The target is ribosome-binding factor A: MSNIKTERISDALIEQISYIIANEVKNGNIKFVTITDVKVSSDLSYAKVYFTVLDESKINETTKALKEASGFIRHELRDRVDIRQIPELTFVYDESIKHAQKIEDIIDKLHEEGK

The starting antibody Fv, numbered sequentially along each chain: VH: QVQLVQSGAEVKKPGASVKVSCKAFGYTFTIFYIHWVRQAPGQGLEWVGWIMPRIGLTNYAQKFQGRVTMTRDTSISTAYMELSRLRSDDTAVYYCARAYSPNSGLTIWGQGTMVTVSS VL: DIQMTQSPSSVSASVGDRVTIACRASESVDYDLNWYQQRPGKAPQLLIYAASKLHSGVPSRFSGSGSGTDFTLTINSLQPEDFATYYCQQSSYSGSTFGGGTKLEIK

All structures and effects described here are a model's predictions rather than measurements, and real binding may differ.

The first design makes the replacements heavy I55S+Y100P+L106F. Heavy I55 in CDR-H2 rests against target D11, I14 and E15. In CDR-H3, heavy Y100 hydrogen-bonds to target T34, T52 and V53 and touches L54, while heavy L106 has no lasting contact. The calculation strongly disfavors the combination. No reliable pose emerges, so the cause is uncertain, but serine removes nonpolar surface, and proline lacks both the aromatic ring and a backbone NH. The starting Fv remains the parent sequence.

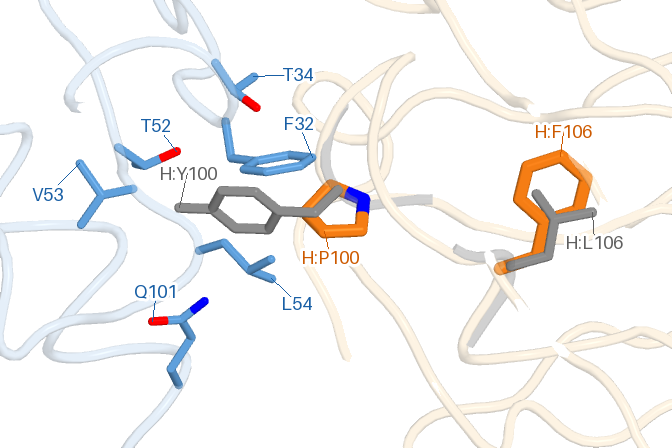
Heavy Y100P+L106F laid onto the parent's pose near target T34, T52, V53 and L54, with old side chains gray, new ones orange and target residues blue. Throughout, dashed lines are the polar contacts of just the one model drawn; the description keeps to bonds found in a majority of the models.

Heavy N103Y changes a CDR-H3 asparagine that only grazes target A22, K31 and F32. This replacement is expected to hurt, and it is dropped. The model cannot place the antibody with confidence, perhaps because a large ring does not fit where the small amide sits.

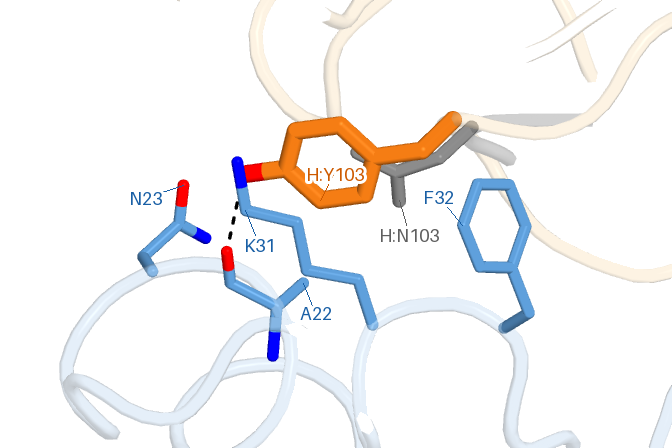
Heavy N103Y with target A22, N23, K31 and F32.

Heavy G26K adds a long, positive side chain in CDR-H1, where the glycine just reaches target E104. The calculation is essentially indifferent, and the parent sequence stays. The lysine finds no steady partner, which suggests that a nearby opposite charge is not enough to make a useful salt bridge.

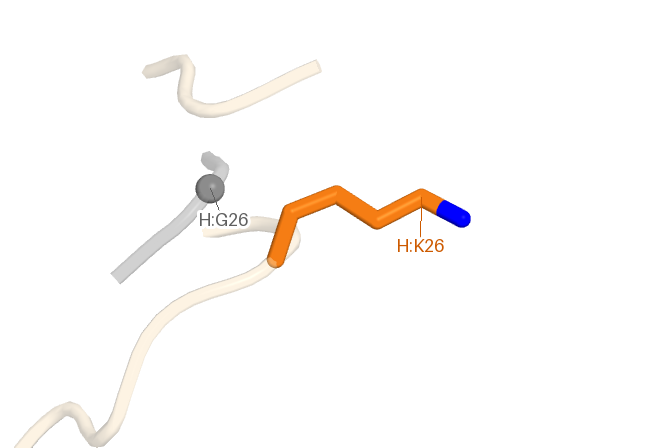
Heavy G26K, with no target residue close enough to be drawn.

Next, heavy G26Y+Y33T+N103L alters three residues with faint contacts: heavy G26 with target E104, heavy Y33 with target S18, and heavy N103 with target A22, K31 and F32. The design is strongly disfavored and is set aside. Its pose is too uncertain to read, and no single replacement can be blamed. These residues may matter more for loop shape than for direct contact.

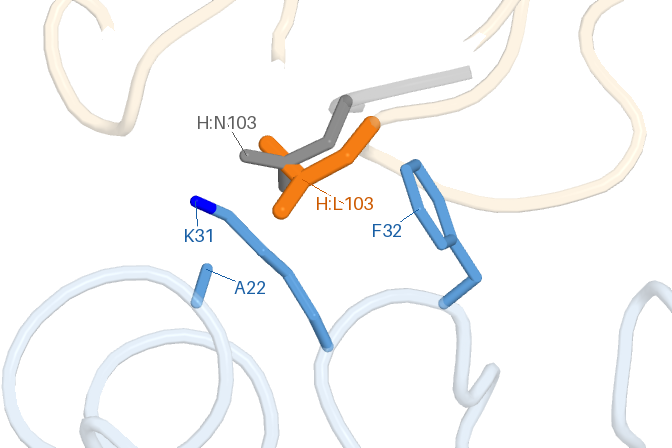
Heavy N103L laid onto the parent's pose, with target A22, K31 and F32.

Heavy Y33S + light D30E shrinks the CDR-H1 tyrosine beside target S18 and lengthens a CDR-L1 aspartate that forms a salt bridge with target K31. The pair is expected to hurt badly and is not kept. Again there is no dependable pose. Since glutamate preserves the charge, the lost ring is the likelier cause, though the extra length could also disturb the salt bridge.

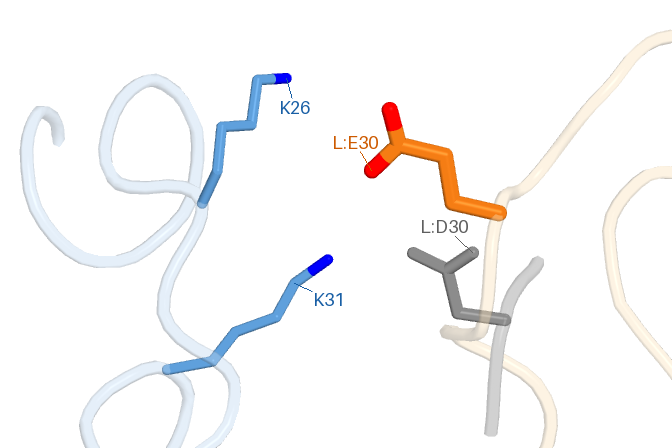
Light D30E with target K26 and K31.

Light Y93W enlarges a CDR-L3 ring that lies against target Y19 and A22. The calculation favors it. Tryptophan keeps both contacts and adds target S18, probably because its broader face covers more of that helix. This design becomes the parent sequence.

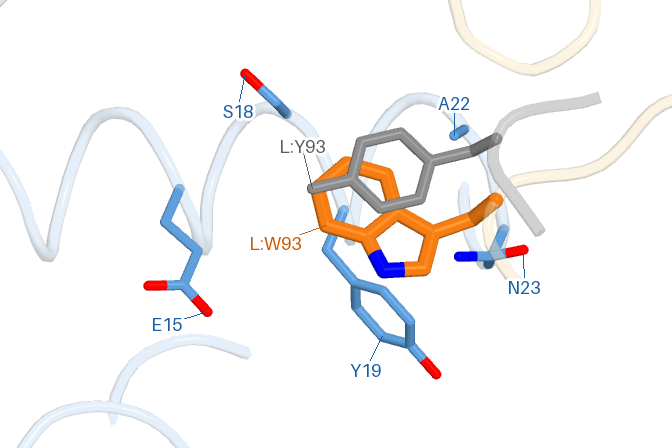
Light Y93W with target E15, S18, Y19, A22 and N23.

In heavy G26D+Y33A, the old glycine brushes target Q101 and E104, and the old tyrosine brushes target S18. The result is strongly disfavored, leaving the parent sequence unchanged. The aspartate stays marginally in touch with target E104, a like charge, and the alanine has no stable contact. All three designs that shrink heavy Y33 fare very poorly, hinting that its ring supports the binding loops, although none changes it alone.

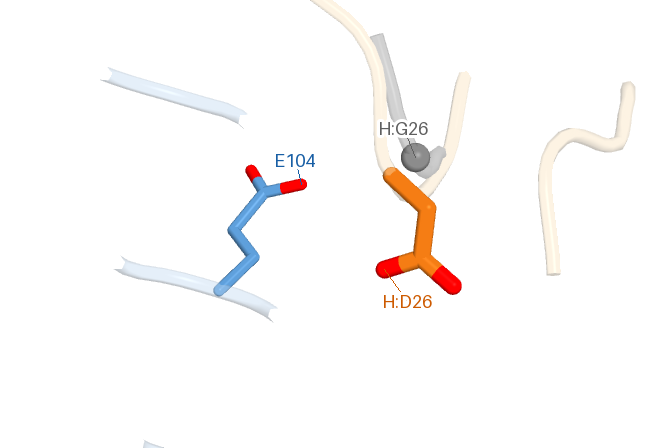
Heavy G26D with target E104.

Heavy S104E + light D30A replaces a CDR-H3 serine lying against target F32 and an aspartate paired with target K31. Together they are expected to hurt, so neither is carried forward. The glutamate still touches target F32, but the alanine gives up the salt bridge. Losing that ion pair and placing a charge beside a nonpolar ring could both contribute.

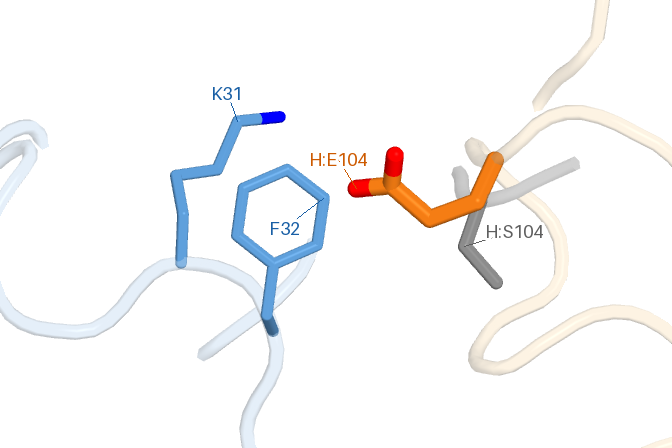
Heavy S104E with target K31 and F32.

The next design is heavy R54K+Y100F. In the parent sequence, heavy R54 touches target I14 and T36, hydrogen-bonds to the T36 backbone and forms a salt bridge with D37. Heavy Y100 contacts target V53 and L54, and its backbone bonds to T34. The calculation strongly favors this pair, which gives the new parent sequence. Lysine retains only packing against target I14 and D37, whereas phenylalanine keeps the backbone bond and settles among target F32, V33, T34, T52, V53 and L54. Better seating of the ring is a plausible reason, but the lysine's share cannot be separated.

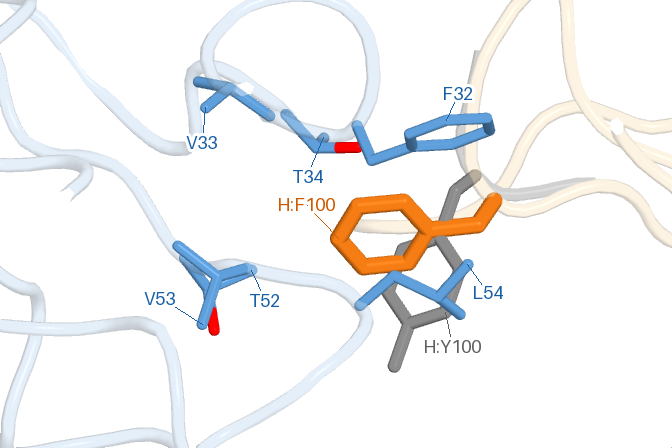
Heavy Y100F with target F32, V33, T34, T52, V53 and L54.

Heavy I55S now appears alone, replacing the isoleucine that leans on target D11, I14 and E15. It is expected to hurt greatly, and the isoleucine stays. With serine, the model no longer settles on a convincing complex. The branched hydrocarbon probably anchors CDR-H2 by covering target I14 and the nonpolar stems of its acidic neighbors, which a small polar residue cannot do.

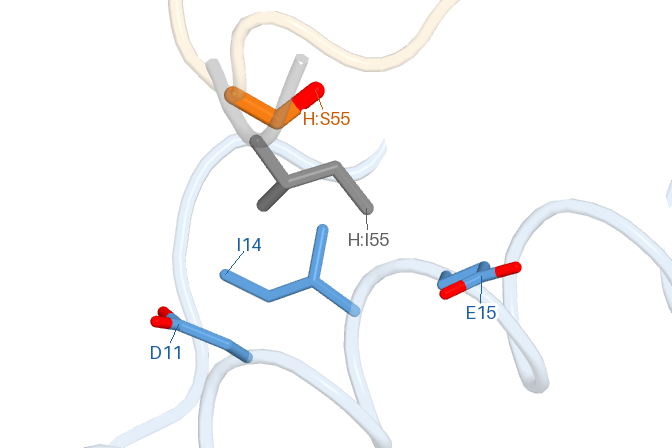
Heavy I55S with target D11, I14 and E15.

Heavy L57F+F100M changes a CDR-H2 leucine resting on target E15 and the ring that spans target F32 to T34 and T52 to L54. This design is strongly disfavored and is discarded. Heavy F57 still meets target E15, but methionine loses target F32 and T52. Elsewhere, heavy K54 leaves target I14 and heavy I55 leaves target E15, while heavy I31 and light W93 gain contacts. A flexible chain may substitute poorly for a flat ring, or the bulkier heavy F57 may displace its loop.

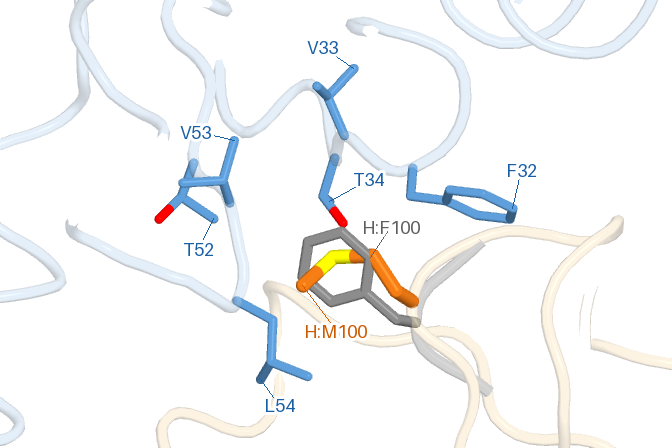
Heavy F100M with target F32, V33, T34, T52, V53 and L54.

Heavy S104E, by itself this time, replaces the serine next to target F32. The calculation disfavors it, so the serine remains. Glutamate keeps that contact and two hydrogen bonds appear elsewhere, but heavy I31 loses target T36 and light A50 loses target F32. The longer, charged side chain seems to disrupt packing, at a cost even with light D30 present.

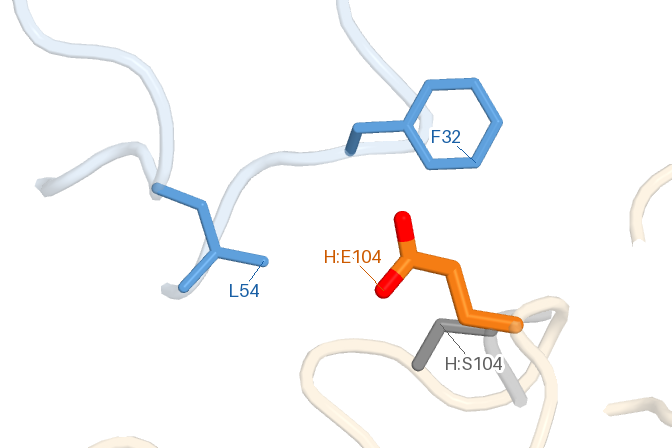
Heavy S104E with target F32 and L54.

Heavy F100Y + light Y49F restores a hydroxyl to the ring lying across target F32 to T34 and T52 to L54, and removes one from a framework tyrosine that skims target F32 and L54. The exchange is expected to hurt and is not adopted. Heavy Y100 gains hydrogen bonds to target T52, V53 and L54 but loses V33, while light F49 rests on target L54. The new bonds may not repay the cost of burying a hydroxyl, although the light replacement could also be responsible.

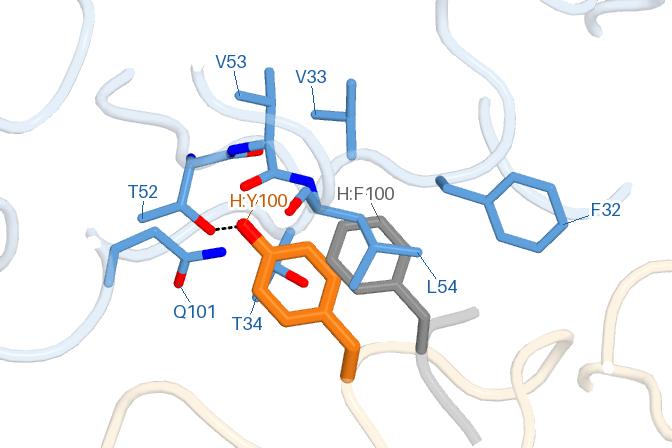
Heavy F100Y with target F32, V33, T34, T52, V53 and L54.

Heavy I31L+F100H + light A50V involves three loops. Heavy I31 in CDR-H1 contacts target T36 and I97, heavy F100 occupies its site around target V33 and V53, and light A50 in CDR-L2 touches target F32. The combination is expected to help and becomes the parent sequence. Leucine and valine keep their predecessors' partners. Histidine packs against target V33, T34, V53 and L54, retains the backbone bond, and adds hydrogen bonds to T34, T52 and the V53 backbone. Heavy F32, M52 and N103 also gain packing with target I97, I14 and F32, respectively. A compact polar ring may combine fit with hydrogen bonding, but the credit belongs to the three replacements together.

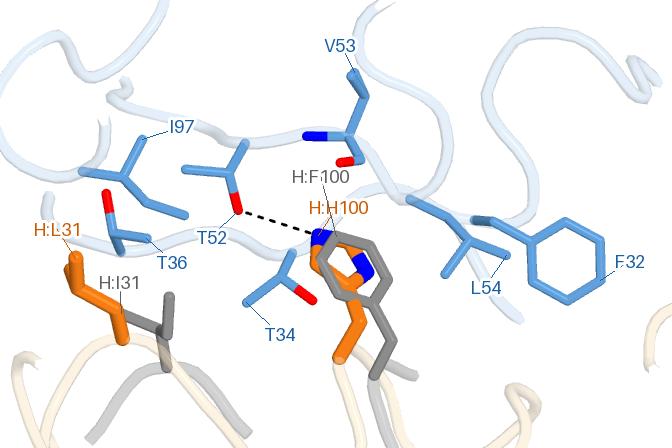
Heavy I31L+F100H with target F32, T34, T36, T52, V53, L54 and I97.

Heavy K54L + light D32Q+W93H replaces a lysine that touches target I14 and pairs with D37, an aspartate paired with target K31, and the tryptophan over target S18, Y19 and A22. The calculation strongly disfavors the design. Leucine contacts target I14 and T36, glutamine meets target F32, and histidine reaches only target Y19 and A22. The loss of both salt bridges and some helix coverage probably explains the result, in unknown proportions.

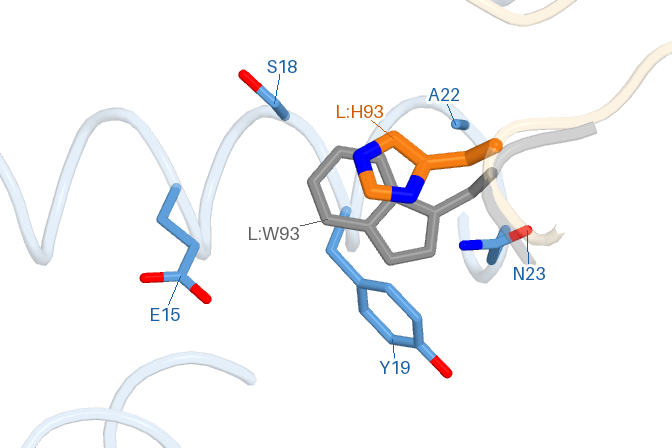
Light W93H with target E15, S18, Y19, A22 and N23.

The best design overall carries heavy I31L+R54K+Y100H + light A50V+Y93W, has a confidently predicted interface, and is strongly favored over the start: VH: QVQLVQSGAEVKKPGASVKVSCKAFGYTFTLFYIHWVRQAPGQGLEWVGWIMPKIGLTNYAQKFQGRVTMTRDTSISTAYMELSRLRSDDTAVYYCARAHSPNSGLTIWGQGTMVTVSS VL: DIQMTQSPSSVSASVGDRVTIACRASESVDYDLNWYQQRPGKAPQLLIYVASKLHSGVPSRFSGSGSGTDFTLTINSLQPEDFATYYCQQSSWSGSTFGGGTKLEIK

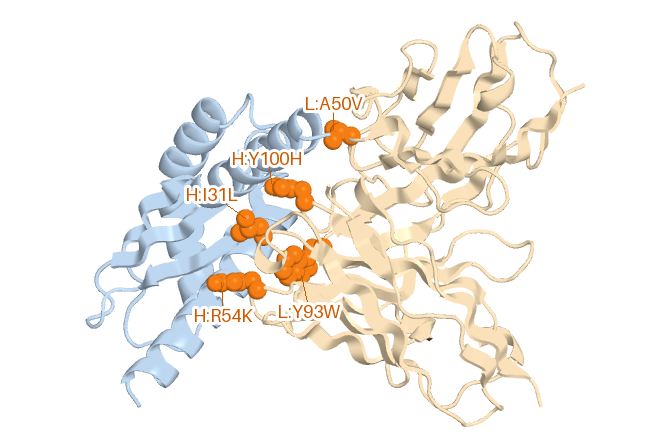
The whole final complex, with the target pale blue, the binder pale orange and side chains that differ from the start as orange spheres.

Against this target, the predictions favor a compact ring at heavy 100, lying on the strands that carry target T34 and V53 and bonding through its backbone to T34. Histidine and phenylalanine appear there in favored designs, always alongside other replacements. The target helix from D11 to A22 appears to want nonpolar cover, most clearly isoleucine at heavy 55 and tryptophan at light 93, accompanied by heavy M52 and L57. Aliphatic side chains suit heavy 31, against target T36 and I97, and light 50, against target F32. The best design also matches charges, with light D30 and D32 facing target K31 and heavy K54 facing target D37.

The predictions argue directly against serine at heavy 55, tyrosine at heavy 103 and glutamate at heavy 104. Less certainly, because the evidence comes from combined replacements, they also favor keeping the ring of heavy Y33, preserving the salt bridges, and avoiding proline or methionine at heavy 100.